Antibody Fv designs against the ATP synthase F1 epsilon subunit

The target is the epsilon subunit of ATP synthase F1 from the canis group: MKYLSVEFITPDAFLEVTNVLSITSYTVDGEFVILPGHEKYIIELRSGIIKLKVDTGLSLFYILNPILKVDLYNCKILANQFINACDVNAVILKKYKQDIEKILHCISDKALLKMAQMQLNFINQIVS

The starting Fv, numbered sequentially along each chain (H: for heavy, L: for light, no prefix for target residues), is: VH: EVQLVESGGGLVQPGGSLRLSCAASGFTVSRRVIHWVRQAPGKGLEWVAAISKSSGRIYYADSVKGRFTISADTSKNTAYLQMNSLRAEDTAVYYCSRTAHFNSLGVWGQGTLVTVSS VL: DIQMTQSPSSLSASVGDRVTITCRASQDPSSFRAWYQQKPGKAPKLLIYSADNLQSGVPSRFSGSRSGTDFTLTISSLQPEDFATYYCQQQARRSWTFGQGTKVEIK

Predicted structure:
Amino acid sequence: MKYLSVEFITPDAFLEVTNVLSITSYTVDGEFVILPGHEKYIIELRSGIIKLKVDTGLSLFYILNPILKVDLYNCKILANQFINACDVNAVILKKYKQDIEKILHCISDKALLKMAQMQLNFINQIVS
Amino acid sequence: EVQLVESGGGLVQPGGSLRLSCAASGFTVSRRVIHWVRQAPGKGLEWVAAISKSSGRIYYADSVKGRFTISADTSKNTAYLQMNSLRAEDTAVYYCSRTAHFNSLGVWGQGTLVTVSS
Amino acid sequence: DIQMTQSPSSLSASVGDRVTITCRASQDPSSFRAWYQQKPGKAPKLLIYSADNLQSGVPSRFSGSRSGTDFTLTISSLQPEDFATYYCQQQARRSWTFGQGTKVEIK
């Protein structure tokens, strides 16, 4: 049986997901599905949900600014951030939102301020 | 059957070097993340290093950074841990491992003992 | 680095007892956590992945749960083969950090 190995790579995190039967993702042009043996391809995905069908079930991730690269049986997703849907908790995300909002006025670096705003927008997208 | 077999352990003096091997069978080492984990006698587990050959990502624990080098040779289906500037605290059983699910280590070798002593 | 504080460091229990081992991460919860079992002279064995998913071939008396920076391993009815050392692990921030271990001994 053929599987994909999928790697999520961000500036501060790395996750390998194995035994992946399919990846369902979304571009500005619509749904994009990747199966094992897919030809080499690089594509920019929309921020939002990506679905991994694993041999034990379905795993959902929220991803921010992802680029997907696939080559036959290996797939890597480069992103600013990812969150496993099973890790989403409304109380915890509300606290994260409040913590970021408290420090926004203290951030003077333009790049850090932009990153903080991107994180807020991403959290608001998840909880809505 | 998926297996990992470590080799290359032994006795070495402080400041010396050893190269450990992790021979893989039942899967292709270049398509999976391979880890090294060590355990000092009577102590707990300590993660050492990881390599993803397919993505070119390599990570080290702070305790070994600059002294140890992880690598993989696709043609031999083998991962390696080059250990330089060895210290007494590097004495441990060294395991190689591969993920089973979501960064979790489900396939382990039997371990190889490295003893750093005068 | 994220530090993992595991408690208790050891415990004594009888066959049939319910056992709970707790692990606390030093920083905000990461995405993924695991539990391993290790018997003397053997390599570790994966029990629980992604905090609460049972690895194939692991008995259903093992379960995992999480709350914030804490997560637990529970053995609902301890069996003779369950006397071992248990390790938690965090797998976030491009590092794989183990707790110091919990030795479960026969009372």
């Amino acid at each position: 049986m053929k599987y994909l190995s999928v790697e999520f790579i961000t500036p501060d995190a790395f996750l390998e997901v194995t035994n992946v039967l399919s990846i369902t993702s979304y571009t500005v042009d619509g749904e994009f599905v990747i199966l094992p043996g897919h030809e080499k391809y690089i594509i920019e995905l929309r921020s939002g949900i990506i679905k991994l069908k694993v041999d034990t079930g379905l795993s959902l991730f929220y991803i921010l600014n992802p680029i997907l690269k696939v080559d036959l049986y290996n797939c890597k997703i480069l992103a600013n951030q990812f969150i496993n849907a099973c890790d989403v908790n409304a109380v915890i995300l509300k606290k994260y939102k409040q913590d970021i909002e408290k420090i926004l006025h203290c951030i003077s670096d333009k790049a850090l301020l932009k990153m903080a705003q991107m994180q807020l927008n991403f959290i608001n997208q998840i909880v809505s | 059957e998926v297996q990992l077999v470590e080799s290359g352990g032994g006795l070495v003096q402080p400041g010396g070097s050893l190269r450990l091997s992790c021979a893989a069978s039942g899967f292709t080492v270049s398509r999976r993340v391979i880890h090294w984990v060590r355990q000092a006698p009577g102590k707990g587990l300590e993660w050492v290093a990881a390599i993803s050959k397919s993505s070119g990502r390599i990570y080290y624990a702070d305790s070994v950074k600059g002294r140890f080098t992880i690598s993989a040779d696709t043609s031999k289906n083998t991962a390696y841990l080059q250990m330089n500037s060895l210290r007494a605290e590097d004495t441990a059983v060294y395991y190689c491992s591969r993920t089973a699910h979501f960064n979790s280590l489900g396939v382990w070798g039997q371990g190889t003992l490295v003893t750093v002593s005068s | 680095d994220i530090q993992m504080t595991q408690s208790p460091s050891s415990l004594s229990a009888s066959v049939g007892d319910r056992v709970t081992i707790t692990c606390r991460a030093s920083q905000d919860p990461s995405s993924f956590r695991a539990w391993y079992q290790q018997k003397p002279g053997k390599a570790p064995k994966l029990l629980i992945y992604s905090a609460d998913n049972l690895q194939s071939g692991v008995p259903s008396r093992f379960s995992g749960s999480r709350s914030g920076t804490d997560f637990t391993l529970t053995i609902s009815s301890l069996q003779p083969e369950d006397f071992a050392t248990y390790y938690c692990q965090q797998q976030a921030r491009r590092s794989w950090t183990f707790g110091q271990g919990t030795k479960v001994e026969i009372k």

All structures and shifts in binding described here are computed predictions, with no measurement to confirm them.

1. What is the binding verdict on H:F102→L? Unfavorable: predicted binding is far weaker. In CDR-H3, H:F102 rests against target L15, V17 and S59 while its backbone pairs with that of E16. Leucine keeps all of this except the S59 contact. Elsewhere, H:R57 leaves F14 and L:F32 picks up F82. The smaller aliphatic side chain probably fills this site less well than a ring does.

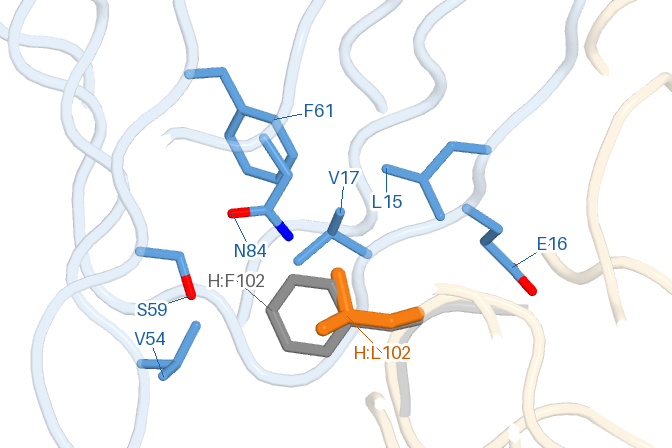
H:F102→L is shown with the old side chain in gray, the new one in orange, and target residues including L15, V17 and S59 in blue. Only one of the repeated predictions is pictured each time, with dashes for its possible hydrogen bonds; the text counts only contacts that most of the models share.

2. Does H:F102→Y weaken or strengthen the binder's grip on the target? Neither: the modelled grip is essentially unchanged. Tyrosine preserves the L15 and V17 packing and the backbone pairing with E16, and it now hydrogen-bonds to S59. L:R94 gains a bond to the T10 backbone, while L:F32 loses F61. Taken with the leucine result, this suggests that the aromatic ring is what matters. The parent sequence keeps phenylalanine.

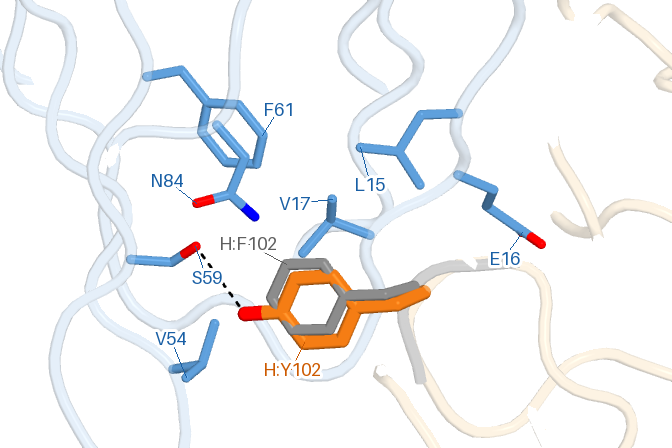
H:F102→Y is shown beside target L15, E16, V17 and S59.

3. Does H:S55→N reduce binding to the target? Yes, it is predicted to reduce it sharply. H:S55, in CDR-H2, hydrogen-bonds to the carboxylate of target E7. Asparagine can also donate hydrogen bonds, but its longer amide may not fit where the small hydroxyl does. This design yields no reliable bound structure, so that explanation remains a guess.

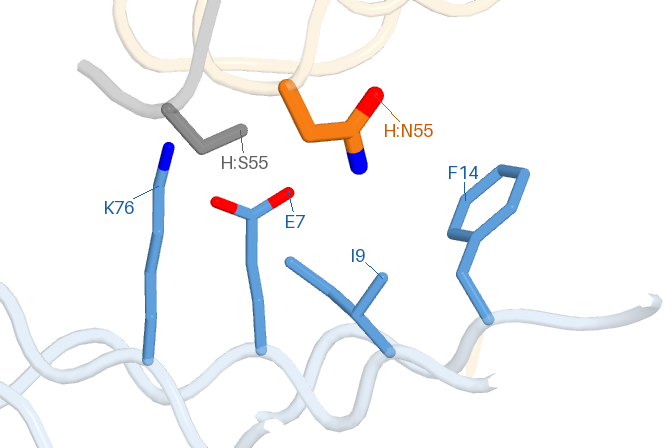
H:S55→N appears with target E7, I9, F14 and K76.

4. Does the L:R94→W design enhance binding to the target? No, computed binding falls steeply. L:R94, in CDR-L3, lies along target D12, A13 and F14 and hydrogen-bonds to the P11 backbone. Tryptophan covers the same residues but bonds to the D12 backbone instead. Contacts appear elsewhere with N19, T56 and F82, yet H:S55 loses its bond to E7, H:R57 leaves I9, and H:V33 stops packing against E16. The bulky indole seems to shift the binder at the expense of these heavy-chain contacts.

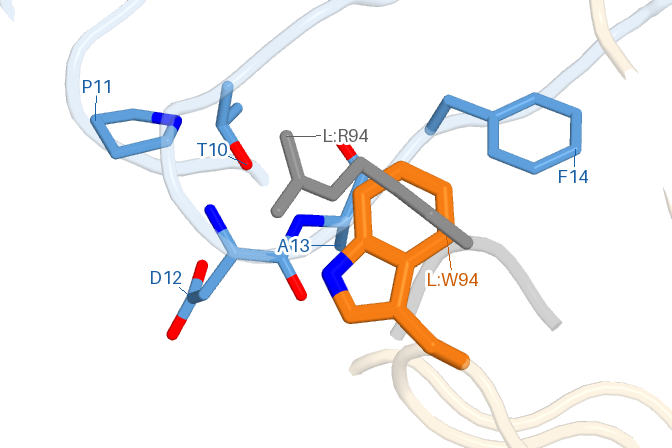
L:R94→W is drawn with the target stretch from T10 to F14.

5. Gain, loss or no change from H:H101→A? A loss in predicted binding. H:H101, in CDR-H3, only grazes target T18, N19 and D55. With alanine, the main chain at this position hydrogen-bonds to T18, but neighboring H:F102 loses L15 and H:R57 loses F14. A side chain larger than a methyl group may help keep the loop seated.

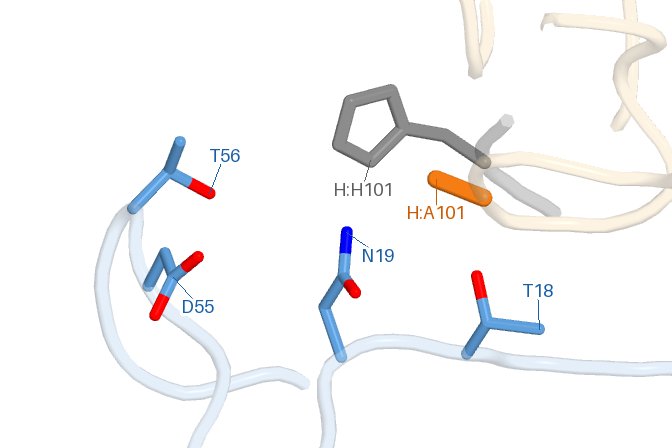
H:H101→A is shown near target T18, N19, D55 and T56.

6. Would you expect H:N103→Y to loosen the binder's hold on the target? Yes, the modelled hold is much looser. H:N103, in CDR-H3, hydrogen-bonds to the backbone of target F14 and E16, sits against L15, and pairs its own backbone with that of E16. The tyrosine design cannot be placed on the target with confidence, so its contacts are unknown. A large ring is unlikely to reproduce the bonds that a compact amide makes to a strand's backbone.

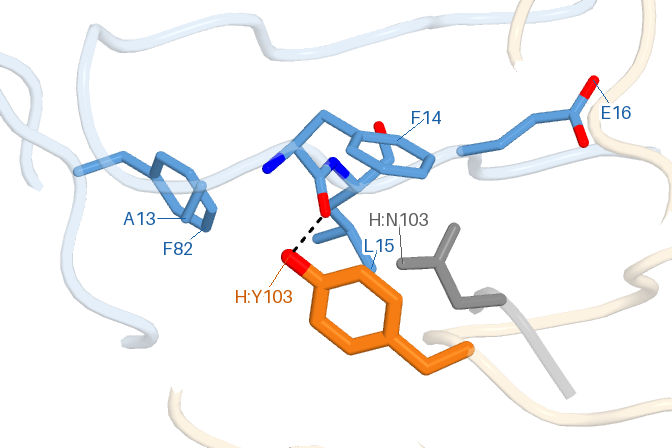
H:N103→Y appears with target A13, F14, L15, E16 and F82.

7. What is the binding verdict on L:D28→Y? Unfavorable: binding is expected to be far weaker. L:D28, in CDR-L1, merely brushes target Y96, and the design with a large, neutral ring there has no dependable pose. The contacts do not explain so large a drop.

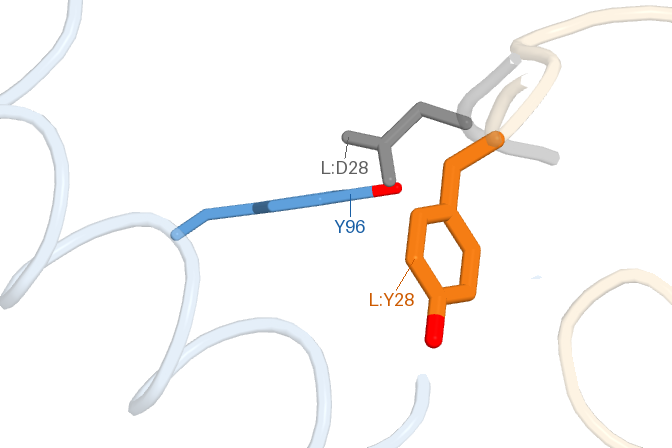
L:D28→Y is shown near target Y96, with the variant laid onto the earlier design's pose.

8. Does L:D28→S weaken or strengthen the binder's grip? It greatly weakens the predicted grip. Again the aspartate's faint contact with target Y96 gives way to a complex too uncertain to interpret. Serine is small and polar, so bulk alone cannot account for both results. The aspartate's charge or its influence on the shape of CDR-L1 may matter.

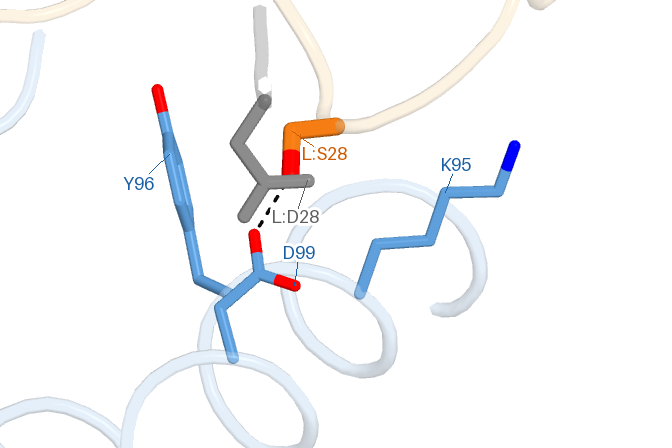
L:D28→S is drawn with target K95, Y96 and D99.

9. Does L:R93→S reduce binding to the target? Yes, computed binding declines. L:R93, in CDR-L3, skims target D12 and A13, whereas serine skims only D12. In CDR-L1, L:F32 trades F61 and N84 for F82, and L:S30 meets D87. The arginine's positive charge may be useful near the acidic D12 even without a salt bridge.

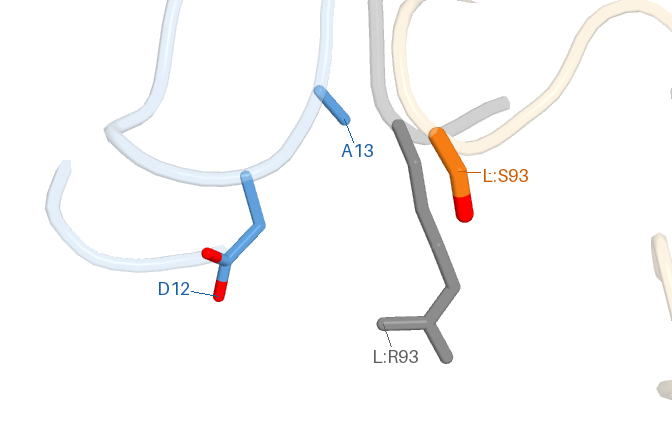
L:R93→S is shown beside target D12 and A13.

10. Does the L:D28→E design enhance binding? No, it is predicted to reduce binding severely. Glutamate keeps the charge but makes no consistent target contact, where aspartate lightly touches Y96. H:H101 gains bonds to T18 and N19, while the H:V33 backbone bond to E16, the H:S55 bond to E7 and the H:R57 packing against I9 disappear. Charge alone is evidently not enough. Since tyrosine and serine also fare badly, aspartate's exact geometry may support the loop and, through it, the binder's orientation.

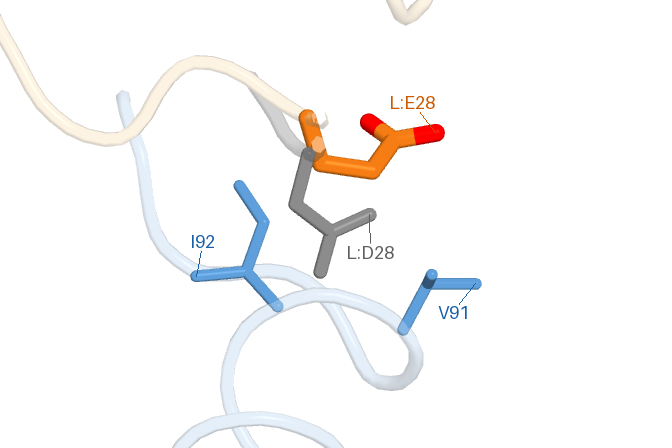
L:D28→E appears with target V91 and I92, with the old binder laid onto the new pose.

11. Gain, loss or no change from H:Y59→H? A loss of modelled affinity. H:Y59, in CDR-H2, presses against target F14, which the smaller, more polar histidine scarcely reaches. New light-chain contacts with T10, F82 and D87 do not make up the difference. The phenyl ring of F14 appears to favor the broader aromatic partner.

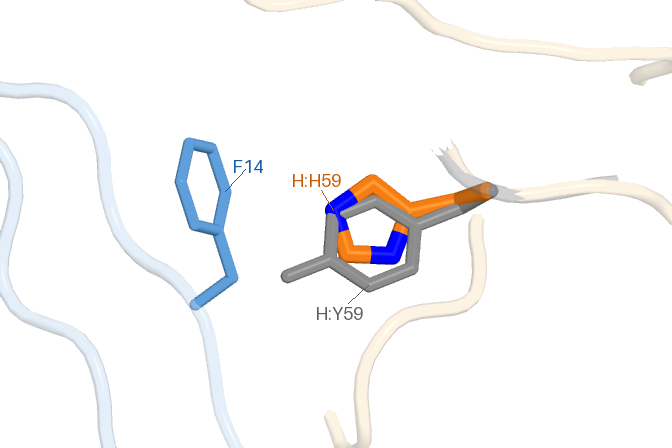
H:Y59→H is drawn next to target F14.

12. Would you expect L:F32→Y to loosen the binder's hold? No, the predicted hold tightens. In CDR-L1, L:F32 packs against target L15, F61 and N84, and tyrosine retains only L15. L:S30 gains a contact with D87, but it also does so in designs 9 and 11, so the contacts do not readily explain the improvement. A polar group on the ring may suit these partly polar surroundings. L:F32→Y is carried into the parent sequence.

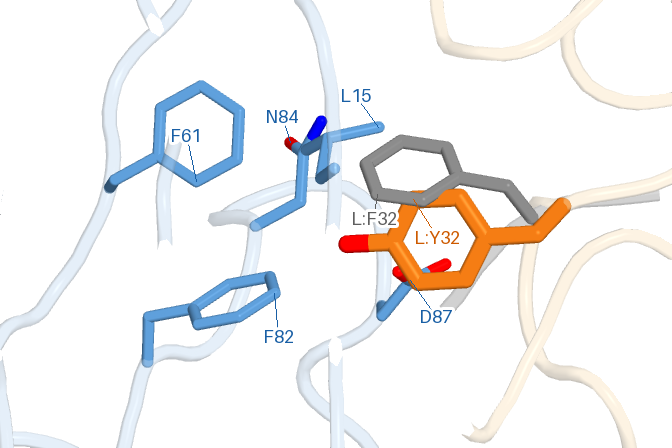
L:F32→Y is shown among target L15, F61, F82, N84 and D87.

13. What is the binding verdict on H:H101→Q? Favorable: computed binding is stronger than that of the parent sequence carrying L:Y32. Histidine makes only glancing contact with target T18, N19, D55 and T56. Glutamine settles against V17 and T18 and hydrogen-bonds to both the backbone and side chain of T18, although H:F102 loses S59. Its flexible amide probably reaches partners that the rigid imidazole meets poorly and alanine's methyl group cannot bond to. H:H101→Q joins the parent sequence.

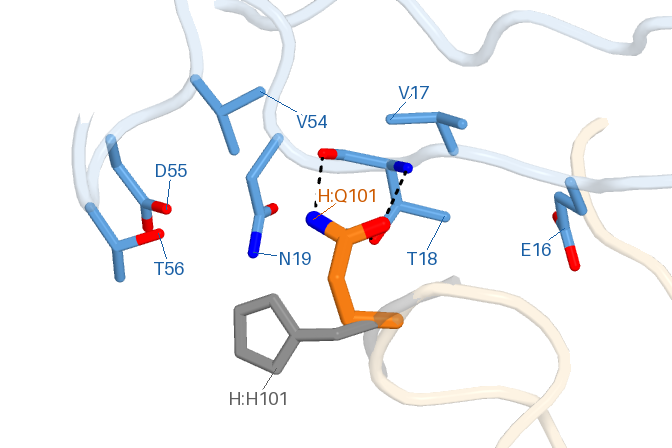
H:H101→Q appears with target V17, T18, N19, D55 and T56.

14. Does L:Y32→H weaken or strengthen the binder's grip? Neither: the predicted grip stays about the same. Histidine rests against target L15 just as tyrosine does, which fits the idea that a ring bearing a polar group serves this CDR-L1 position. The parent sequence keeps tyrosine.

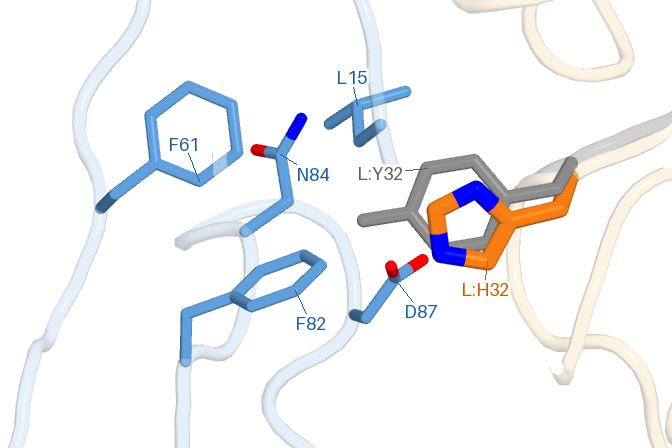
L:Y32→H is drawn among target L15, F61, F82, N84 and D87.

15. Does H:V33→I reduce binding to the target? Yes, it lowers the expected affinity. H:V33, in CDR-H1, packs against target F14 and E16, and its backbone hydrogen-bonds to E16. Isoleucine keeps the packing but loses that bond, and a new bond from H:S54 to E7 does not compensate. The extra carbon may push the backbone out of reach. The parent sequence keeps valine.

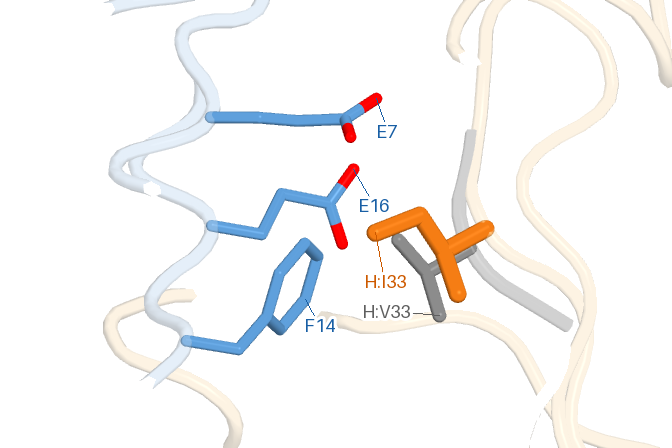
H:V33→I is shown with target E7, F14 and E16.

The best design overall carries H:H101→Q/L:F32→Y and is predicted to bind more strongly than the starting Fv, with a confidently modelled interface: VH: EVQLVESGGGLVQPGGSLRLSCAASGFTVSRRVIHWVRQAPGKGLEWVAAISKSSGRIYYADSVKGRFTISADTSKNTAYLQMNSLRAEDTAVYYCSRTAQFNSLGVWGQGTLVTVSS VL: DIQMTQSPSSLSASVGDRVTITCRASQDPSSYRAWYQQKPGKAPKLLIYSADNLQSGVPSRFSGSRSGTDFTLTISSLQPEDFATYYCQQQARRSWTFGQGTKVEIK

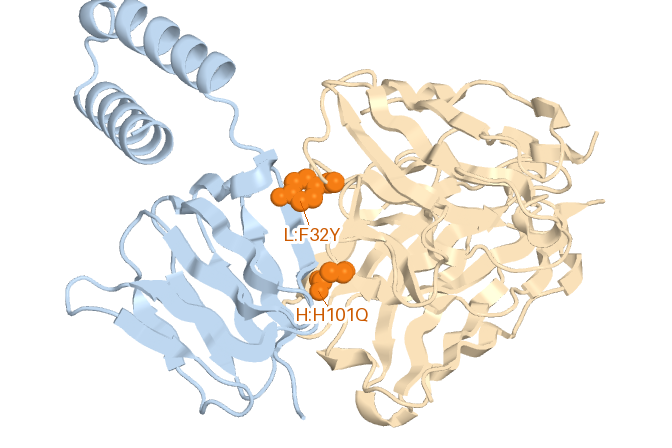
The whole final complex is shown with the target in pale blue, the binder in pale orange, and the side chains of H:H101→Q/L:F32→Y as orange spheres.

The predictions favor a binder that holds the target stretch from F14 to T18 by both its backbone and its side chains. In CDR-H3, that means a flexible amide at H:101 for T18, phenylalanine or tyrosine at H:102 over L15 and V17, and a compact asparagine at H:103 for the backbone of F14 and E16. Around F14, the preferred residues are valine at H:33, tyrosine at H:59 and arginine at L:94. A small hydroxyl at H:55 suits E7, and tyrosine or histidine at L:32 suits the site beside L15. The salt bridges from H:R32 to E16 and from L:R66 to D87 persist in the final model, as does the packing of H:R57 and L:W96 against F14, though no replacement tests them.

The predictions argue against adding bulk at H:33, H:55, H:103 or L:94, removing the ring at H:102, shrinking H:Y59, or cutting H:101 back to alanine. They also favor keeping L:D28 and L:R93, where replacements cost predicted binding even though the original residues hardly meet the target.